Engineer: How does a binder grip a surface that mixes negatively charged glutamates with greasy leucine and methionine side chains? That is the problem at this largely helical site on an MmcQ/YjbR family DNA-binding protein from Devosia sp.

The target is: MSSEPEIDRMLRLCAERGLPAVTIGTSYGRPALKVGPRSFAAVRNPGEMVLHCPLEHKELLMEMAPQLYWQTEHFRGWPGLLVRLDAISDEELGLRLEDAWRFRASRRLQRSFAERRPA

The starting nanobody, numbered sequentially rather than by an antibody scheme, is: QVQLAESGGGLVQAGGSLRLSCAASGRTSGIASMGWFRQAPGKERDFVAGISRSGNPTYYADSVKGRFTITRDNYKNTLYLQMDSLKPEDTAVYYCKGVERGYGSRDFYSVWGQGTLVTVSS

Analyst: Every structure and binding change here is a computational prediction, not an observation.

Engineer: How does S52Y, in CDR2, look for binding?

Analyst: Poor; predicted binding deteriorates sharply. Ser52 only grazes target Leu60. Tyrosine meets target Leu61, Met64, Glu92 and Arg96 and hydrogen-bonds to Tyr69 and Glu92, but in a different binding pose. The ring probably cannot fit the original arrangement.

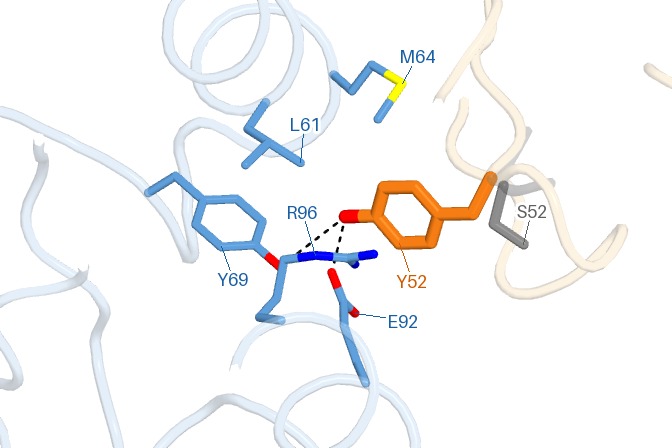
S52Y with target Leu61, Met64, Tyr69, Glu92 and Arg96, the old binder overlaid on the new pose (old side chain gray, new orange, target blue). In every panel, a dashed line is a polar contact in that particular model; some don't hold up in repeat predictions, and the text doesn't count them.

Engineer: Tell me whether S52W affects how the binder binds the target.

Analyst: It seems to: modelled binding weakens greatly. With tryptophan replacing the serine beside target Leu60, no reliable placement emerges. Bulk is again the likely trouble.

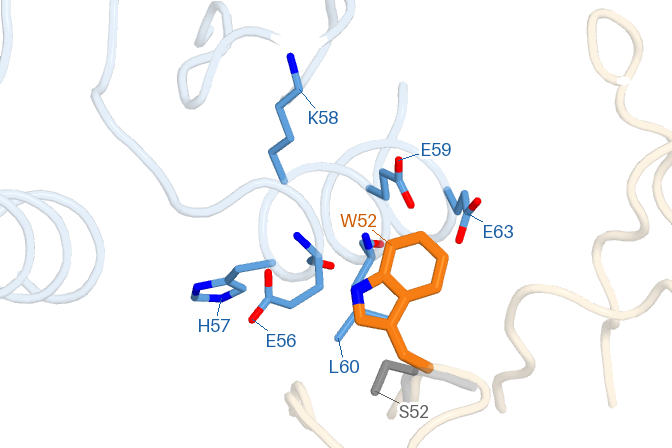
S52W overlaid on the earlier pose, with target Glu56, Leu60 and neighbours.

Engineer: Predict the outcome of R106Y, in CDR3, on complex formation.

Analyst: It is predicted to be strongly disfavoured. Arg106 forms a salt bridge with target Glu73 and rests against Arg76, despite their like charges. Tyrosine leaves the pose uncertain, suggesting that the salt bridge outweighs that repulsion.

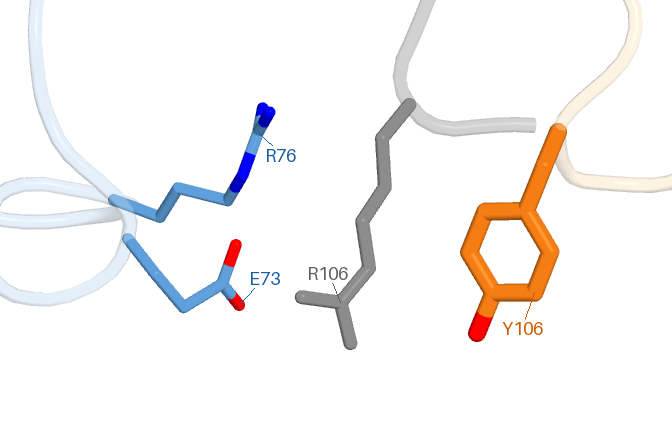
R106Y overlaid on the earlier pose, with target Glu73 and Arg76.

Engineer: How is the thermodynamic favourability of binding affected by V99L, in CDR3?

Analyst: It is expected to go down. Val99 sits against target Glu63, whereas the longer leucine meets Glu59 and the binder shifts. Binder Ala32 and Ser33 gain contact with target Glu56, but the hydrogen bonds from Ser33 to target Glu63 and Tyr59 to target Glu92 disappear.

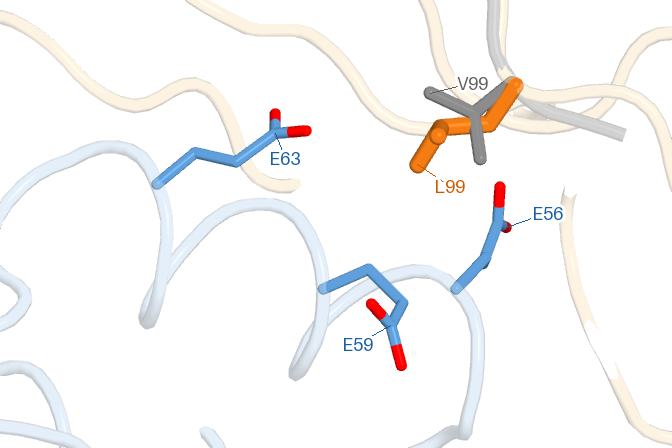
V99L with target Glu56, Glu59 and Glu63, the old binder overlaid on the new pose.

Engineer: How does F108G, also in CDR3, look?

Analyst: Promising: predicted binding improves. Phe108 lies against target Met62 and Glu63, while glycine makes no lasting contact, so the contacts alone don't explain the gain. Perhaps removing the ring, or freeing the backbone, lets the binder settle better. The working design now carries Gly108.

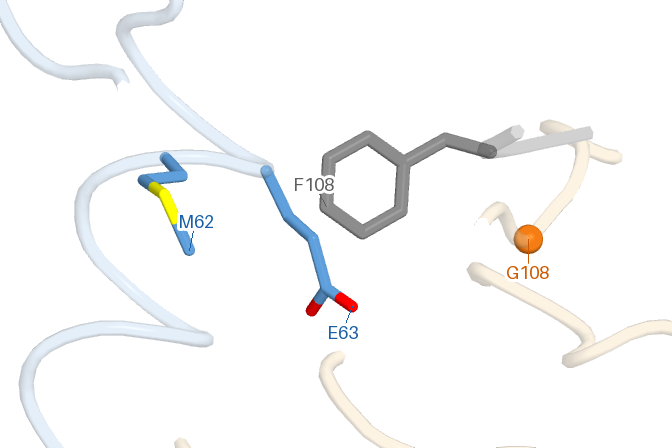
F108G with target Met62 and Glu63.

Engineer: Tell me whether S54N, in CDR2, affects binding.

Analyst: It seems to: computed binding is much weaker. In the working design, Ser54 hydrogen-bonds to target Glu56 through both backbone and hydroxyl. Asparagine keeps no stable contact, and binder Ser52 also loses its bond to Glu56. Holding that carboxylate apparently takes precise geometry.

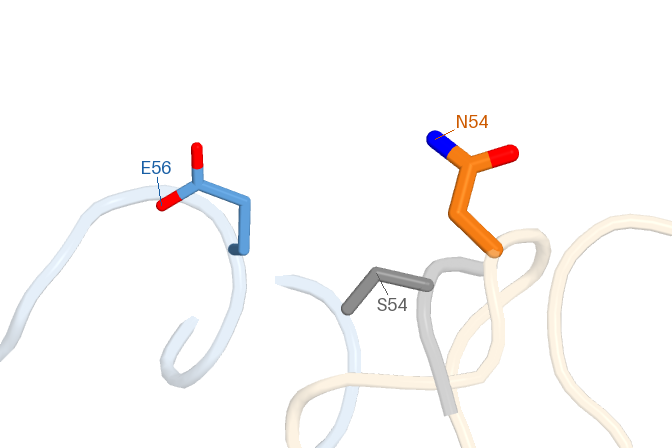
S54N with target Glu56.

Engineer: Predict the outcome of Y59R, in CDR2.

Analyst: Complex formation is predicted to be heavily disfavoured. Tyr59 covers target Leu60, Leu61, Met64 and Ala65 and hydrogen-bonds to Glu92. With arginine, no dependable pose is found. It could in principle pair with Glu92, but a flexible, charged side chain probably suits this hydrophobic patch poorly.

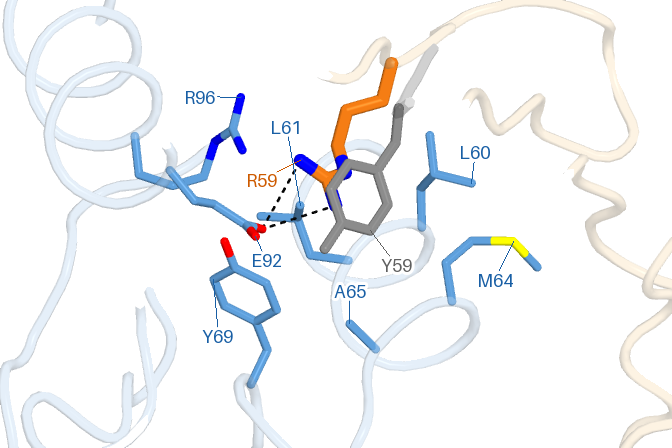
Y59R with target Leu60, Leu61, Met64, Ala65, Glu92 and neighbours.

Engineer: How is the favourability of binding affected by R53N, in CDR2?

Analyst: It drops steeply in the model. Arg53 hydrogen-bonds to target Glu56 through its backbone. Asparagine merely brushes target Leu95, Arg96 and Asp99 in a shifted pose, and binder Arg106 loses its salt bridge to target Glu73. Since the old bond uses the backbone, the side chain may matter through loop shape or attraction to the acidic surface.

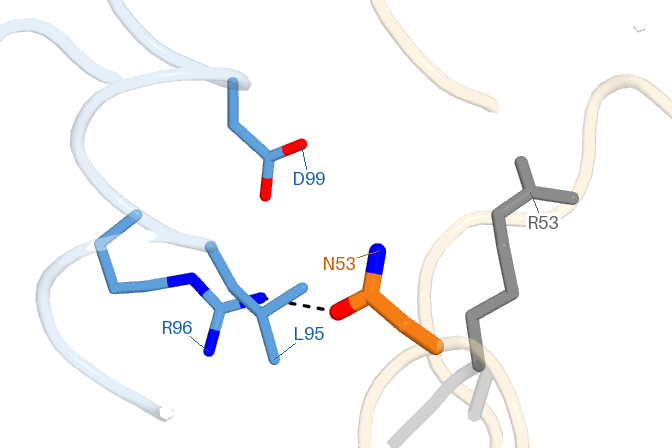
R53N with target Leu95, Arg96 and Asp99, the old binder overlaid on the new pose.

Engineer: How does V99R look for binding?

Analyst: Poor; predicted binding deteriorates. Where valine simply touches target Glu63, arginine forms salt bridges with Glu59 and Glu63. But the binder shifts, losing Ser33's bond to target Glu63, Ser52's to target Glu56 and framework Phe37's contact with target Met64. As with leucine, a longer side chain seems to displace its neighbours.

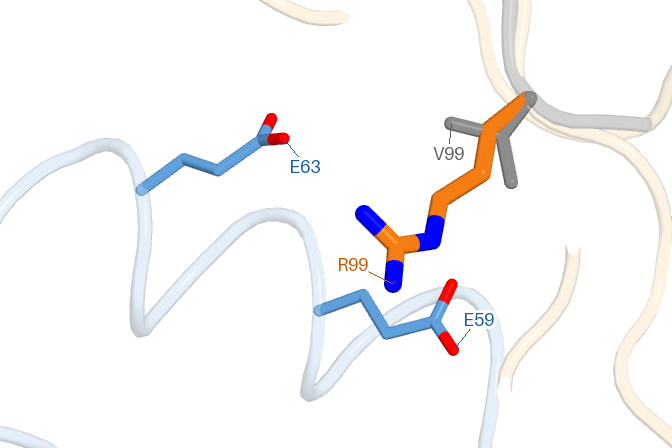
V99R with target Glu59 and Glu63, the old binder overlaid on the new pose.

Engineer: Tell me whether S54T affects binding.

Analyst: It seems to: modelled binding weakens greatly. Threonine keeps a side-chain hydrogen bond to target Glu56 but loses serine's backbone bond. Its extra methyl may distort the loop, though that is a large penalty for so small a change in contacts.

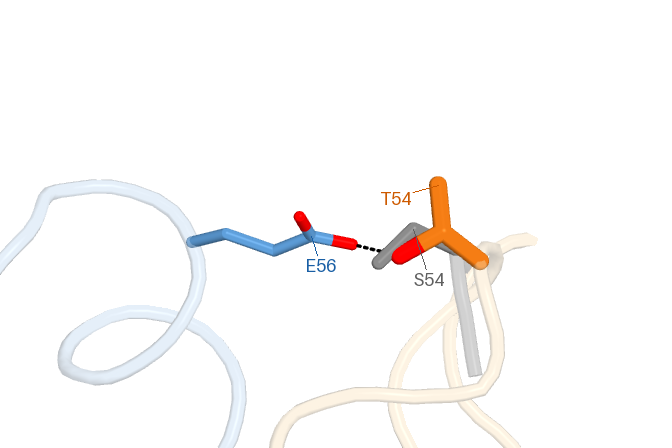
S54T with target Glu56.

Engineer: Predict the outcome of P57Y, in CDR2.

Analyst: Complex formation is predicted to be strongly favoured. In the working design, Pro57 touches only target His57. Tyrosine spreads across target Pro54, Glu56 and His57, while binder Ser52 gains contact with target Leu60, and Lys97 with target Met64. A broad aromatic face plausibly suits the proline and histidine rings. Tyr57 joins Gly108 in the working design.

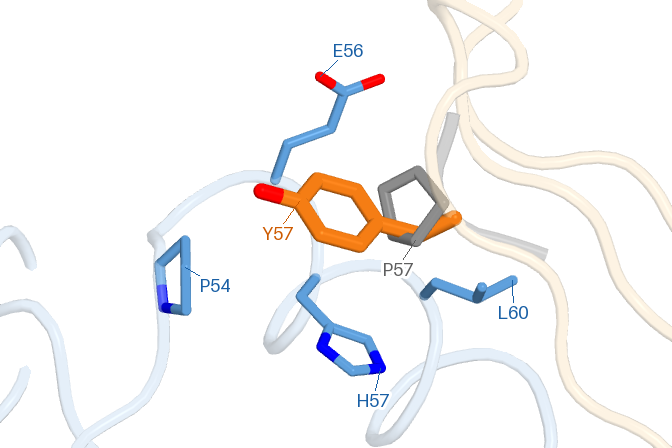
P57Y with target Pro54, Glu56, His57 and Leu60.

Engineer: How is the thermodynamic favourability of binding affected by Y57N?

Analyst: It is expected to fall. Asparagine retains only target His57, giving up Pro54 and Glu56, and binder Arg53 loses its backbone bond to Glu56. This supports the idea that tyrosine's breadth matters, so it stays.

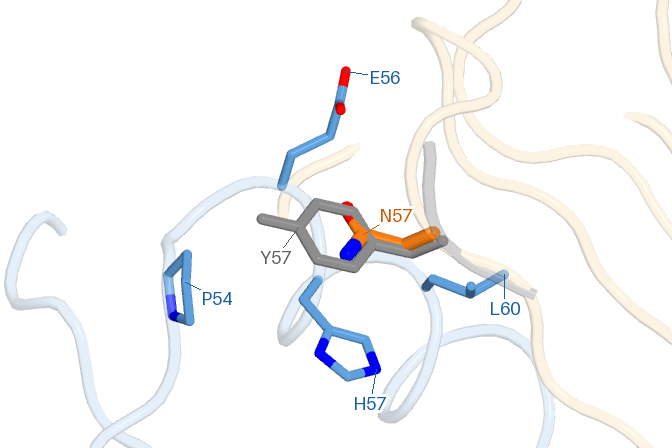
Y57N with target Pro54, Glu56, His57 and Leu60.

Engineer: How does I51V, in CDR2, look?

Analyst: Unremarkable, with predicted binding about unchanged. Isoleucine and valine both just skim target Leu60. Binder Ser33 gains contacts with target Glu63, including a backbone hydrogen bond, to no evident benefit. Ile51 remains.

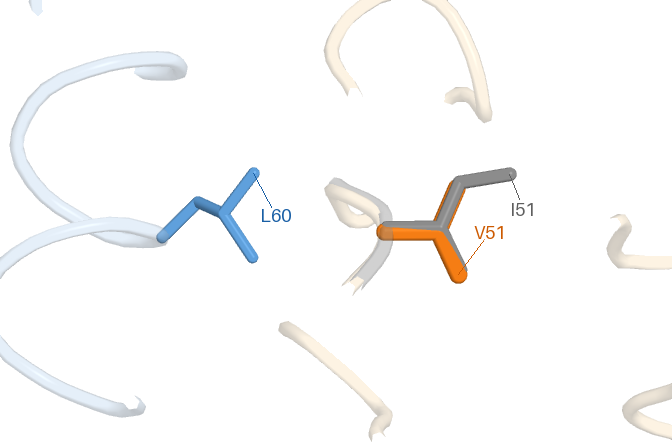
I51V with target Leu60.

Engineer: Tell me whether S52K affects binding.

Analyst: It seems to: computed binding weakens. Ser52 now lies against target Glu56 and Leu60 and hydrogen-bonds to Glu56. Lysine touches both and adds a salt bridge to target Glu59, but that hydrogen bond goes, along with the backbone bonds from binder Arg53 and Ser54 to Glu56. Like the aromatics, it is probably too large here.

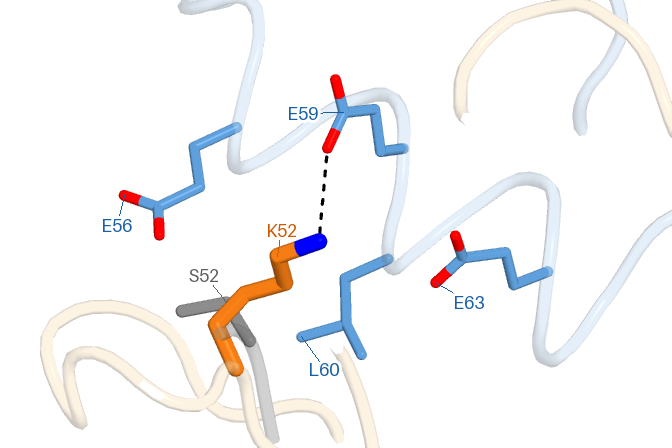
S52K with target Glu56, Glu59, Leu60 and Glu63.

Engineer: Predict the outcome of I51L.

Analyst: It is predicted to leave complex formation essentially unaffected. Leucine, like isoleucine, hardly reaches target Leu60. Elsewhere binder Asp62 gains contact with target Glu91, while Ser33, Lys97 and Arg106 each give up an interaction. The position seems peripheral, and Ile51 is kept.

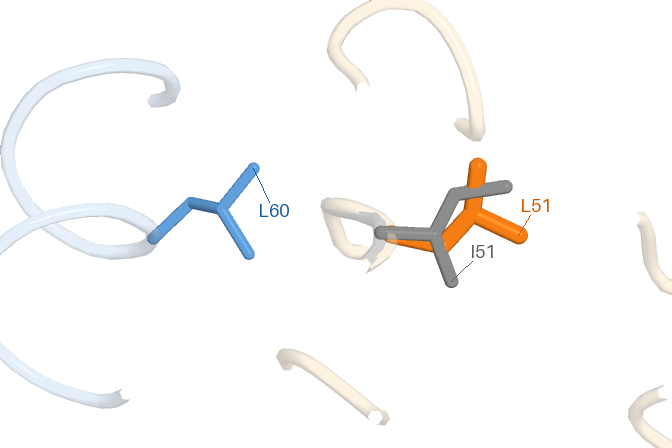
I51L with target Leu60.

Engineer: How is the favourability of binding affected by Y59F?

Analyst: It is about the same in the model. Phenylalanine loses the hydrogen bond to target Glu92 but covers the same patch and also touches target Tyr69. Binder Arg106 loses a backbone bond to target Arg76. Taken with the arginine result, this suggests that the ring matters more than the hydroxyl. Tyr59 stays.

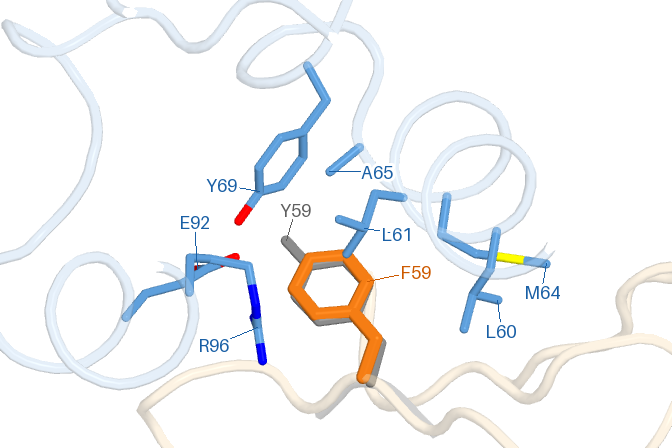
Y59F with target Leu60, Leu61, Met64, Ala65, Tyr69, Glu92 and Arg96.

Engineer: Which design comes out best overall?

Analyst: The one carrying F108G and P57Y. It is predicted to bind far better than the start, with a confidently modelled interface.

Its sequence is: QVQLAESGGGLVQAGGSLRLSCAASGRTSGIASMGWFRQAPGKERDFVAGISRSGNYTYYADSVKGRFTITRDNYKNTLYLQMDSLKPEDTAVYYCKGVERGYGSRDGYSVWGQGTLVTVSS

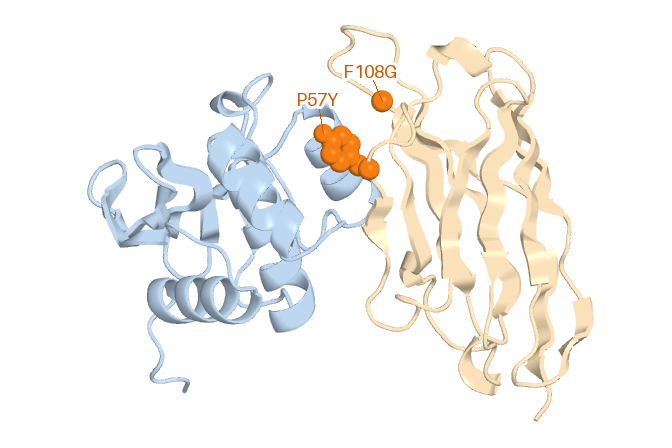
The final complex, target pale blue and binder pale orange, with the substituted positions as orange spheres.

Engineer: So what does this target want from a binder?

Analyst: The predictions favour aromatic rings on its nonpolar surfaces: binder Tyr57 over target Pro54 and His57, and tyrosine or phenylalanine at 59 over target Leu60, Leu61 and Met64. Framework Phe37 and Phe47 also meet Met64, though no step tests them.

For the acidic residues, they favour precisely placed partners. Binder Ser52, the Arg53 backbone and Ser54 hold target Glu56, compact Val99 sits against target Glu63, and Arg106 pairs with target Glu73. Glycine is preferred to phenylalanine at binder position 108, while 51 tolerates isoleucine, valine or leucine.

They argue against enlarging binder positions 52, 54 or 99, replacing Arg53 or Arg106, or trading the rings at 57 and 59 for polar side chains. Even a new salt bridge is predicted to be a poor bargain when it costs the hydrogen bonds around target Glu56.